# Changes to a nanobody against a nuclear transport factor 2 family protein

The target, a nuclear transport factor 2 family protein from Nitrobacteraceae: MTENIRALFDRWERVWHEGRFDLIPDCVGSHYIRHDERGDRTVTRDEYAAELHTVHQDRPGIRVVVYDHSFSTDRAWFRFAFVWPDPTTGEKRSRAGMQSYRIEGGKLAETWITMLNLGTAWADEPQISWTRRKT

The starting nanobody, numbered sequentially along its chain: QVQLQESGGGLVQAGGSLRLSCAASGNIRSISSMGWYRQAPGKEREFVAGIGRVSTWYADSVKGRFTISRDNAKNTVYLQMNSLKPEDTAVYYCAAEDFYGSPDYWGQGTQVTVSS

This is the structural model for those sequences.
Amino acid sequence: MTENIRALFDRWERVWHEGRFDLIPDCVGSHYIRHDERGDRTVTRDEYAAELHTVHQDRPGIRVVVYDHSFSTDRAWFRFAFVWPDPTTGEKRSRAGMQSYRIEGGKLAETWITMLNLGTAWADEPQISWTRRKT
Amino acid sequence: QVQLQESGGGLVQAGGSLRLSCAASGNIRSISSMGWYRQAPGKEREFVAGIGRVSTWYADSVKGRFTISRDNAKNTVYLQMNSLKPEDTAVYYCAAEDFYGSPDYWGQGTQVTVSS
Repeated sequence: MTENIRALFDRWERVWHEGRFDLIPDCVGSHYIRHDERGDRTVTRDEYAAELHTVHQDRPGIRVVVYDHSFSTDRAWFRFAFVWPDPTTGEKRSRAGMQSYRIEGGKLAETWITMLNLGTAWADEPQISWTRRKT
Repeated sequence: QVQLQESGGGLVQAGGSLRLSCAASGNIRSISSMGWYRQAPGKEREFVAGIGRVSTWYADSVKGRFTISRDNAKNTVYLQMNSLKPEDTAVYYCAAEDFYGSPDYWGQGTQVTVSS
């Protein structure tokens, strides 16, 4: 149960941080429901993969830094921040937030994300990886 | 900084059309997406439509009636509003976000009034 979710997010981290976009079919369901400030939308796996590609094209070096997480039967919760070099100036940018996921069939099915203002960061130490705390 | 300038608001009869424009200037390379929000009197501001590099998305209440588009040469985003209803009456705000999340930049707003 938790081990299956840990494996999923270990793969998802490789997509984000190692450019392993070939793993997206093993991470994201055929349809993916997204809830954020812009309301609700459903994207196909291919649509979302295209969006993710543009994120990395526009912001090479972007990272998702996880500070805490909690896994349950079919849910995952993260406290995290996006960190990236400004595409024009190279200045380090950040935006702190929280995100939860619903998992279905071992893949991302639905997500709720809320972000604080641009420039925010958590003060505490991040985890070693998305699924592993510092000892 | 990014500046956003809306135009194209006005008074229109129900069933009519309007086209809103939003011109962006300043550090526009930092913008990941742009979009439109609206606020009717006494209500919370709500999302209407957004446009990124490869996708568009719409609030359910406007799907099929509104179309968002972009002219990259002019750094301008458009909202084509067709089949307008009185409930579309609101101040429409252009918004832009540096990266994912809430909009970081806002225009001053343009009034749209749909009479019955």

All structures, and all gains, losses and ties in binding, were computed rather than measured.

## Step 1: p.Arg53Gln/p.Tyr100Arg

In the binder, p.Arg53Gln/p.Tyr100Arg was expected to leave affinity roughly intact. In CDR2, Gln53 still lay against target Thr54 but lacked arginine's salt bridge to Asp58. In CDR3, Tyr100 had hydrogen-bonded to target Arg34 and Arg95 and touched Phe82 and Ile113. Arg100 kept the Phe82 contact and paired with target Asp36 and Glu37, though near the positive Arg34 and Arg41. The new salt bridges may have offset the losses. The starting design was retained.

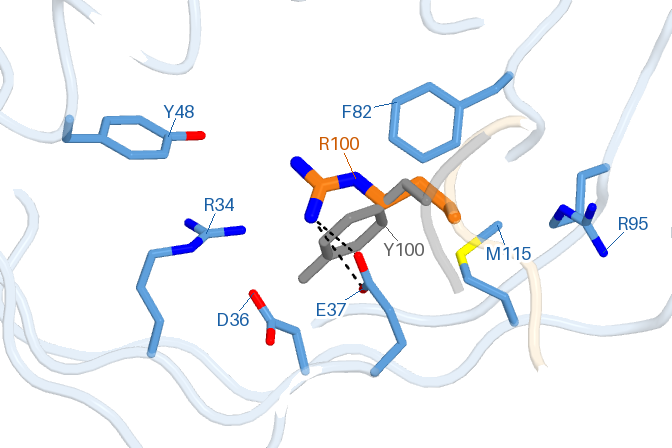
Binder p.Tyr100Arg, with the old side chain gray, the new one orange, and target residues including Arg34, Asp36, Glu37 and Phe82 blue. In every panel, a dashed line is a polar contact in that particular model; the text goes by what most predictions agree on, which may be fewer bonds.

## Step 2: p.Asn27Leu/p.Arg53Gln

With p.Asn27Leu/p.Arg53Gln, the binder was predicted to bind far less avidly than the starting design, and both changes were dropped. No reliable binding geometry emerged. Leucine's side chain could not replace the hydrogen bond from CDR1's Asn27 to target Thr88, nor glutamine the salt bridge to target Asp58, but neither change was tested alone.

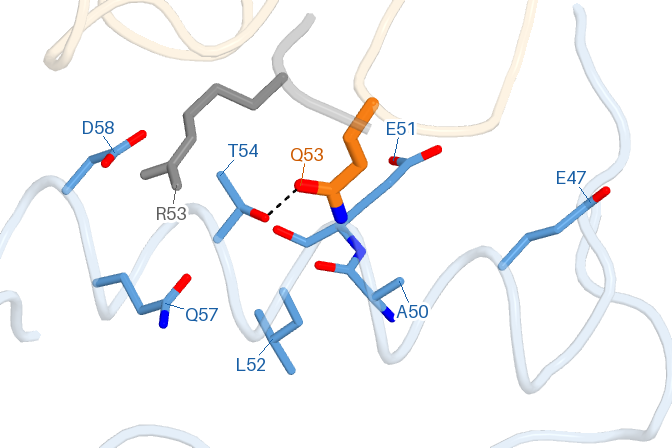
Binder p.Arg53Gln beside target Thr54, Gln57 and Asp58.

## Step 3: p.Arg53Asn

Against the starting design, p.Arg53Asn was predicted to make a poorer binder and was set aside. Its placement on the target was uncertain. Short, neutral asparagine may have sacrificed both the salt bridge to target Asp58 and the Thr54 contact, which the longer glutamine had preserved in step 1.

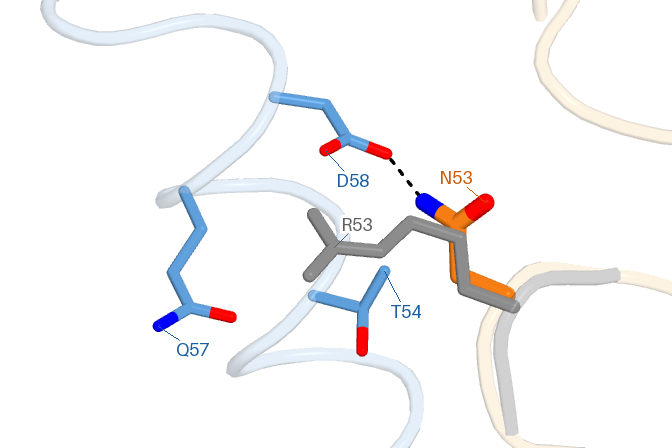
Binder p.Arg53Asn with target Thr54, Gln57 and Asp58.

## Step 4: p.Ser30Thr/p.Ser33Phe

Computed binding for p.Ser30Thr/p.Ser33Phe versus the starting design was about equivalent. In CDR1, Thr30 kept the backbone hydrogen bond to target Arg59 and added contact with Pro87. Phe33 rested against target Arg38, which serine had only grazed. Binder Asn27, however, lost its bond to target Thr88. Neither change was kept.

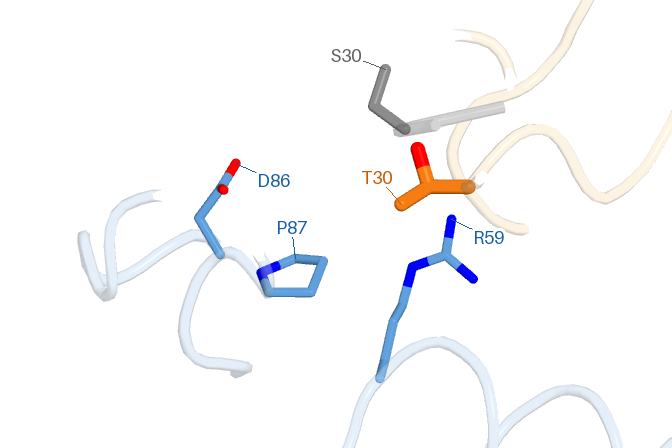
Binder p.Ser30Thr near target Arg59, Asp86 and Pro87.

## Step 5: p.Ser55Tyr

The modelled interaction with the target benefited greatly from p.Ser55Tyr. In CDR2, Ser55 had offered only a hydrogen bond to target Glu51. Tyrosine preserved it, bonded to target Arg41 too, and packed against Arg41, Val43 and Glu51. Its ring probably filled space between the target's strand and helix while its hydroxyl served the polar neighbors. This variant became the best design so far.

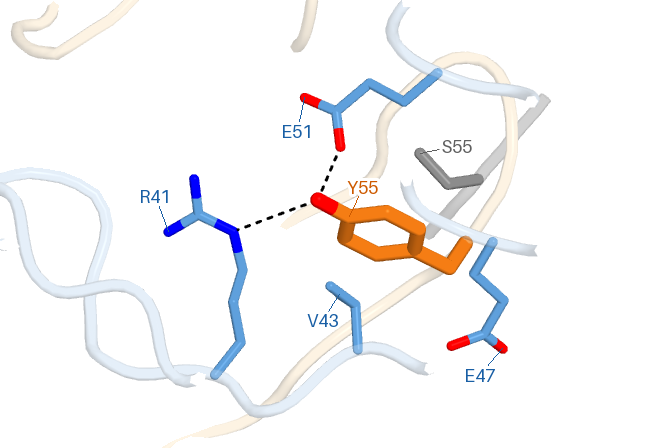
Binder p.Ser55Tyr among target Arg41, Val43, Glu47 and Glu51.

## Step 6: p.Arg29Leu

Predicted binding after p.Arg29Leu was far weaker than for the best design so far, so Arg29 stayed. This CDR1 arginine had made no consistent contact with the target, and the variant could not be placed reliably. The contacts did not explain the loss.

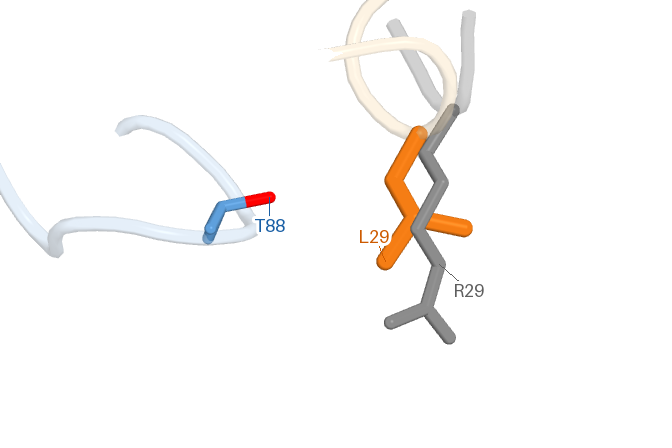
Binder p.Arg29Leu with target Thr88.

## Step 7: p.Glu97Asp/p.Asp98Gly

The pair p.Glu97Asp/p.Asp98Gly was expected to lower affinity sharply and was discarded. In CDR3, Glu97 had leaned on target Arg38, while Asp98 had formed salt bridges with target Arg59 and Arg93 and touched Leu118. The variant gave no dependable pose. Shortening one acid and removing the other plausibly spoiled the match to this arginine-rich surface.

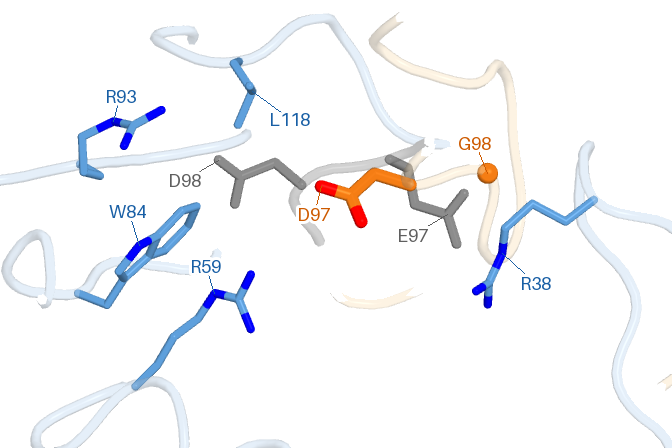
Binder p.Glu97Asp/p.Asp98Gly, overlaid on the earlier design's pose, with target Arg38, Arg59 and Arg93.

## Step 8: p.Phe99Gly

With p.Phe99Gly, the binder was predicted to hold the target much less avidly. Phe99 in CDR3 had nestled among target Val55, Arg59, Ile62, Phe82 and Trp84, with its backbone bonded to Arg95. Glycine made only glancing contacts, and the binder shifted. The ring apparently anchored the loop in a largely hydrophobic pocket, and it was retained.

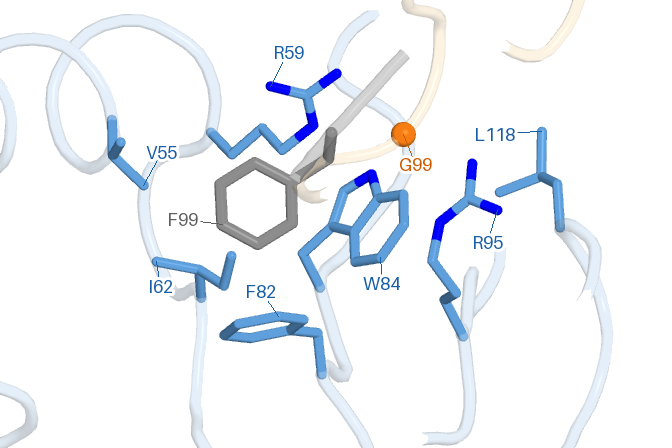
Binder p.Phe99Gly amid target Val55, Arg59, Ile62, Phe82 and Trp84.

## Step 9: p.Arg53Lys/p.Asp98Glu

Against the best design so far, p.Arg53Lys/p.Asp98Glu was predicted to yield a better binder. Lys53 maintained the salt bridge to target Asp58. Glu98 gave up the bridge to target Arg59, kept the one to Arg93 and reached Trp84, despite lying near the negative Asp86. Binder Asn27 and Arg29 also gained hydrogen bonds to the target's Asp86–Thr88 loop. Keeping the charges while altering their reach may have improved the fit, though neither change could be credited alone. Both were carried forward with Tyr55.

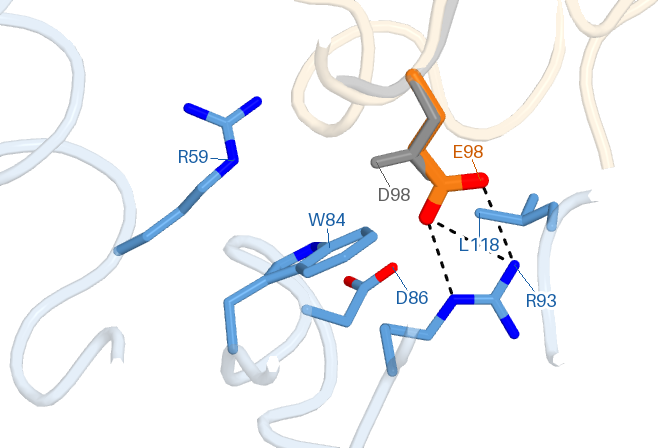
Binder p.Asp98Glu beside target Arg59, Trp84, Asp86 and Arg93.

## Step 10: p.Ser32Gly/p.Ser33Gln

For p.Ser32Gly/p.Ser33Gln versus the best design so far, computed binding was far weaker. Like the serines, Gly32 brushed target Arg59 and Gln33 hydrogen-bonded to target Arg38. Elsewhere, binder Phe47, Trp57 and Glu98 lost contacts while Tyr55 and Tyr100 gained hydrogen bonds. This mixed picture gave no clear reason for so large a drop. Both serines stayed.

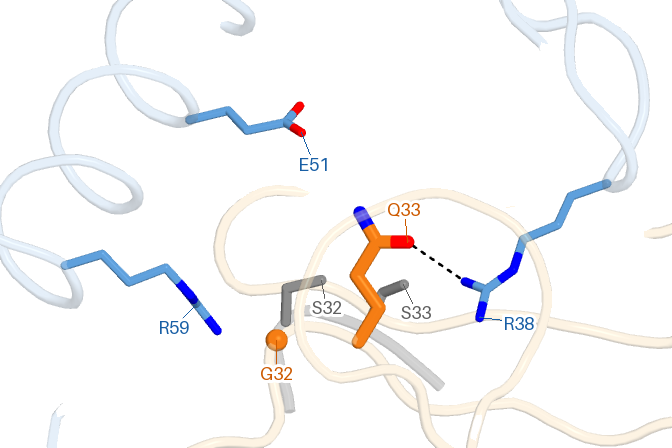
Binder p.Ser32Gly/p.Ser33Gln with target Arg38, Glu51 and Arg59.

## Step 11: p.Glu98Gly/p.Gly101Glu

The predicted interaction between the target and the p.Glu98Gly/p.Gly101Glu variant suffered badly, and the pair was dropped. No trustworthy pose was found. Glycine at 98 removed the acid that had paired with target Arg93. Binder Gly101 had bonded backbone to backbone with target Glu37, so glutamate there may have brought crowding and charge repulsion.

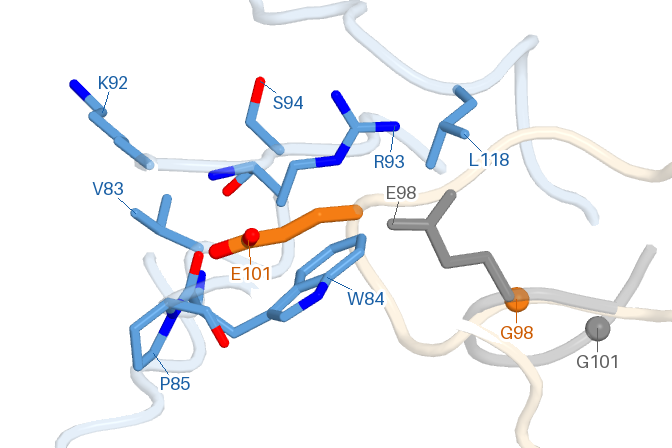
Binder p.Glu98Gly/p.Gly101Glu, overlaid on the earlier design's pose, with target Trp84, Arg93 and Leu118.

## Step 12: p.Ser32His/p.Ser102Val

Binding after p.Ser32His/p.Ser102Val was predicted to be stronger. Ser32 had scarcely reached target Arg59, whereas His32 lay against target Glu51 and hydrogen-bonded to it. In CDR3, Val102 exchanged serine's hydrogen bonds to target Glu37 and Arg95 for packing against Glu37 and Met115, the latter a natural partner for a nonpolar side chain. Binder Tyr100 also engaged target Arg38. Either change could have driven the gain, and both joined the best design so far.

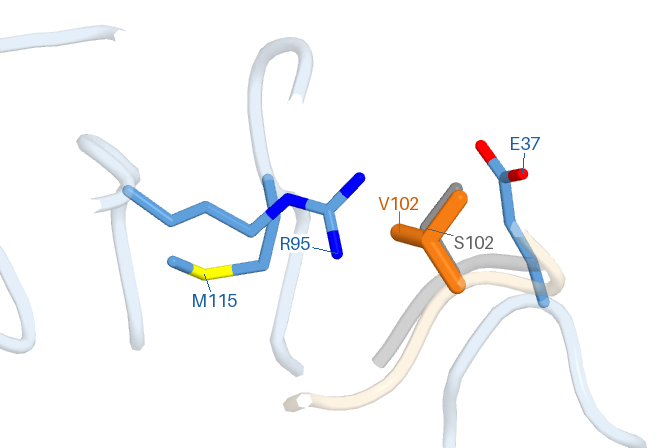
Binder p.Ser102Val near target Glu37, Arg95 and Met115.

## Step 13: p.Tyr100Phe

In the binder, p.Tyr100Phe was expected to lower affinity. Tyr100 had hydrogen-bonded to target Arg34 and Arg38 while touching Arg38, Phe82 and Ile113. Without the hydroxyl, the ring lost those bonds and settled against target Trp16, Val55 and Phe82. The site seemed to reward a polar tip, consistent with the tolerance of arginine in step 1. Tyrosine was kept.

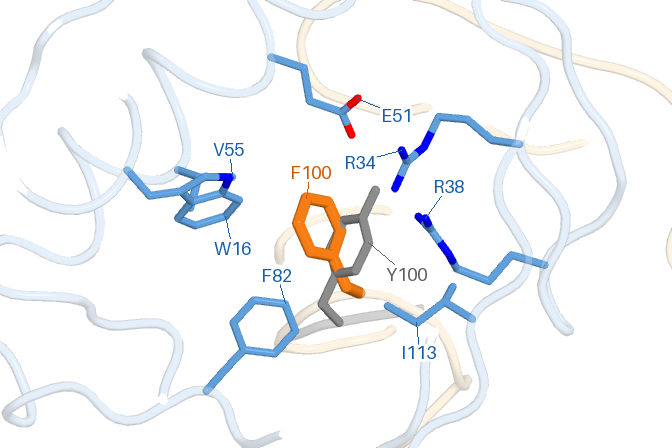
Binder p.Tyr100Phe among target Trp16, Arg34, Arg38 and Phe82.

## Step 14: p.Lys53Arg/p.Tyr100Phe

With p.Lys53Arg/p.Tyr100Phe, the binder was modelled as binding less avidly than the best design so far. Arg53 matched lysine's contacts with target Thr54 and Asp58, while Phe100 again lacked the bonds to target Arg34 and Arg38. Given step 13, the missing hydroxyl was the likelier cause. Neither change was adopted.

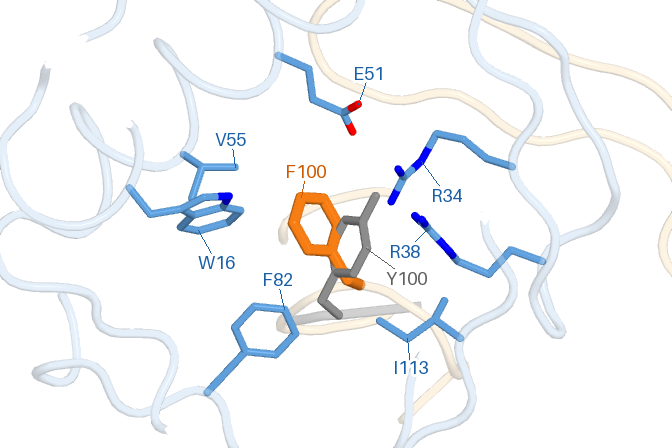
Binder p.Tyr100Phe with target Trp16, Arg34, Arg38, Glu51 and Val55.

## Step 15: p.Glu98Tyr

Against the best design so far, p.Glu98Tyr was predicted to give a much poorer binder and was rejected. Tyr98 touched target Trp84 and Leu118 and hydrogen-bonded to Asp86 and, through its backbone, Arg59. However, the salt bridge to target Arg93 disappeared, as did the hydrogen bonds from binder Asn27 and Arg29 to the target's Asp86–Thr88 loop. Those losses probably outweighed the new contacts.

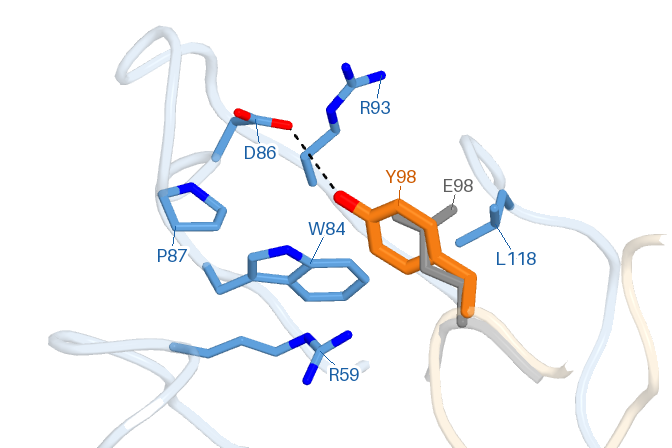
Binder p.Glu98Tyr beside target Trp84, Asp86, Arg93 and Leu118.

## The design with p.Ser32His/p.Arg53Lys/p.Ser55Tyr/p.Asp98Glu/p.Ser102Val

The best design overall combined steps 5, 9 and 12. It was predicted to bind far better than the start, through a confidently modelled interface.

Its sequence: QVQLQESGGGLVQAGGSLRLSCAASGNIRSIHSMGWYRQAPGKEREFVAGIGKVYTWYADSVKGRFTISRDNAKNTVYLQMNSLKPEDTAVYYCAAEEFYGVPDYWGQGTQVTVSS

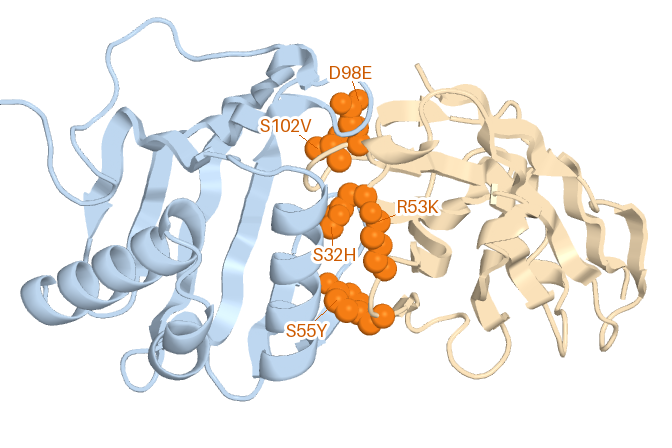
The final complex, with the target pale blue, the binder pale orange and side chains differing from the start as orange spheres.

## What the predictions favored

In CDR3, the predictions favored Phe99 in the target's hydrophobic pocket, a hydroxyl-bearing ring at 100 for target Arg34 and Arg38, and acids at 97, 98 and 104 facing target Arg38, Arg93 and Arg95, although 104 was never varied. In CDR2, they favored Tyr55 for combined packing and hydrogen bonding, the only gain traced to a single change, and a long, probably positive side chain at 53 near target Asp58. Binder His32 and Val102, facing target Glu51 and Met115, helped as a pair.

The changes to avoid in the binder were removing the ring at 99, the hydroxyl at 100 or the acid at 98, and placing asparagine at 53 or leucine at 29. Leu27, Gly32, Gln33, Asp97 and Glu101 were disfavored only within pairs, so their individual costs remained unknown.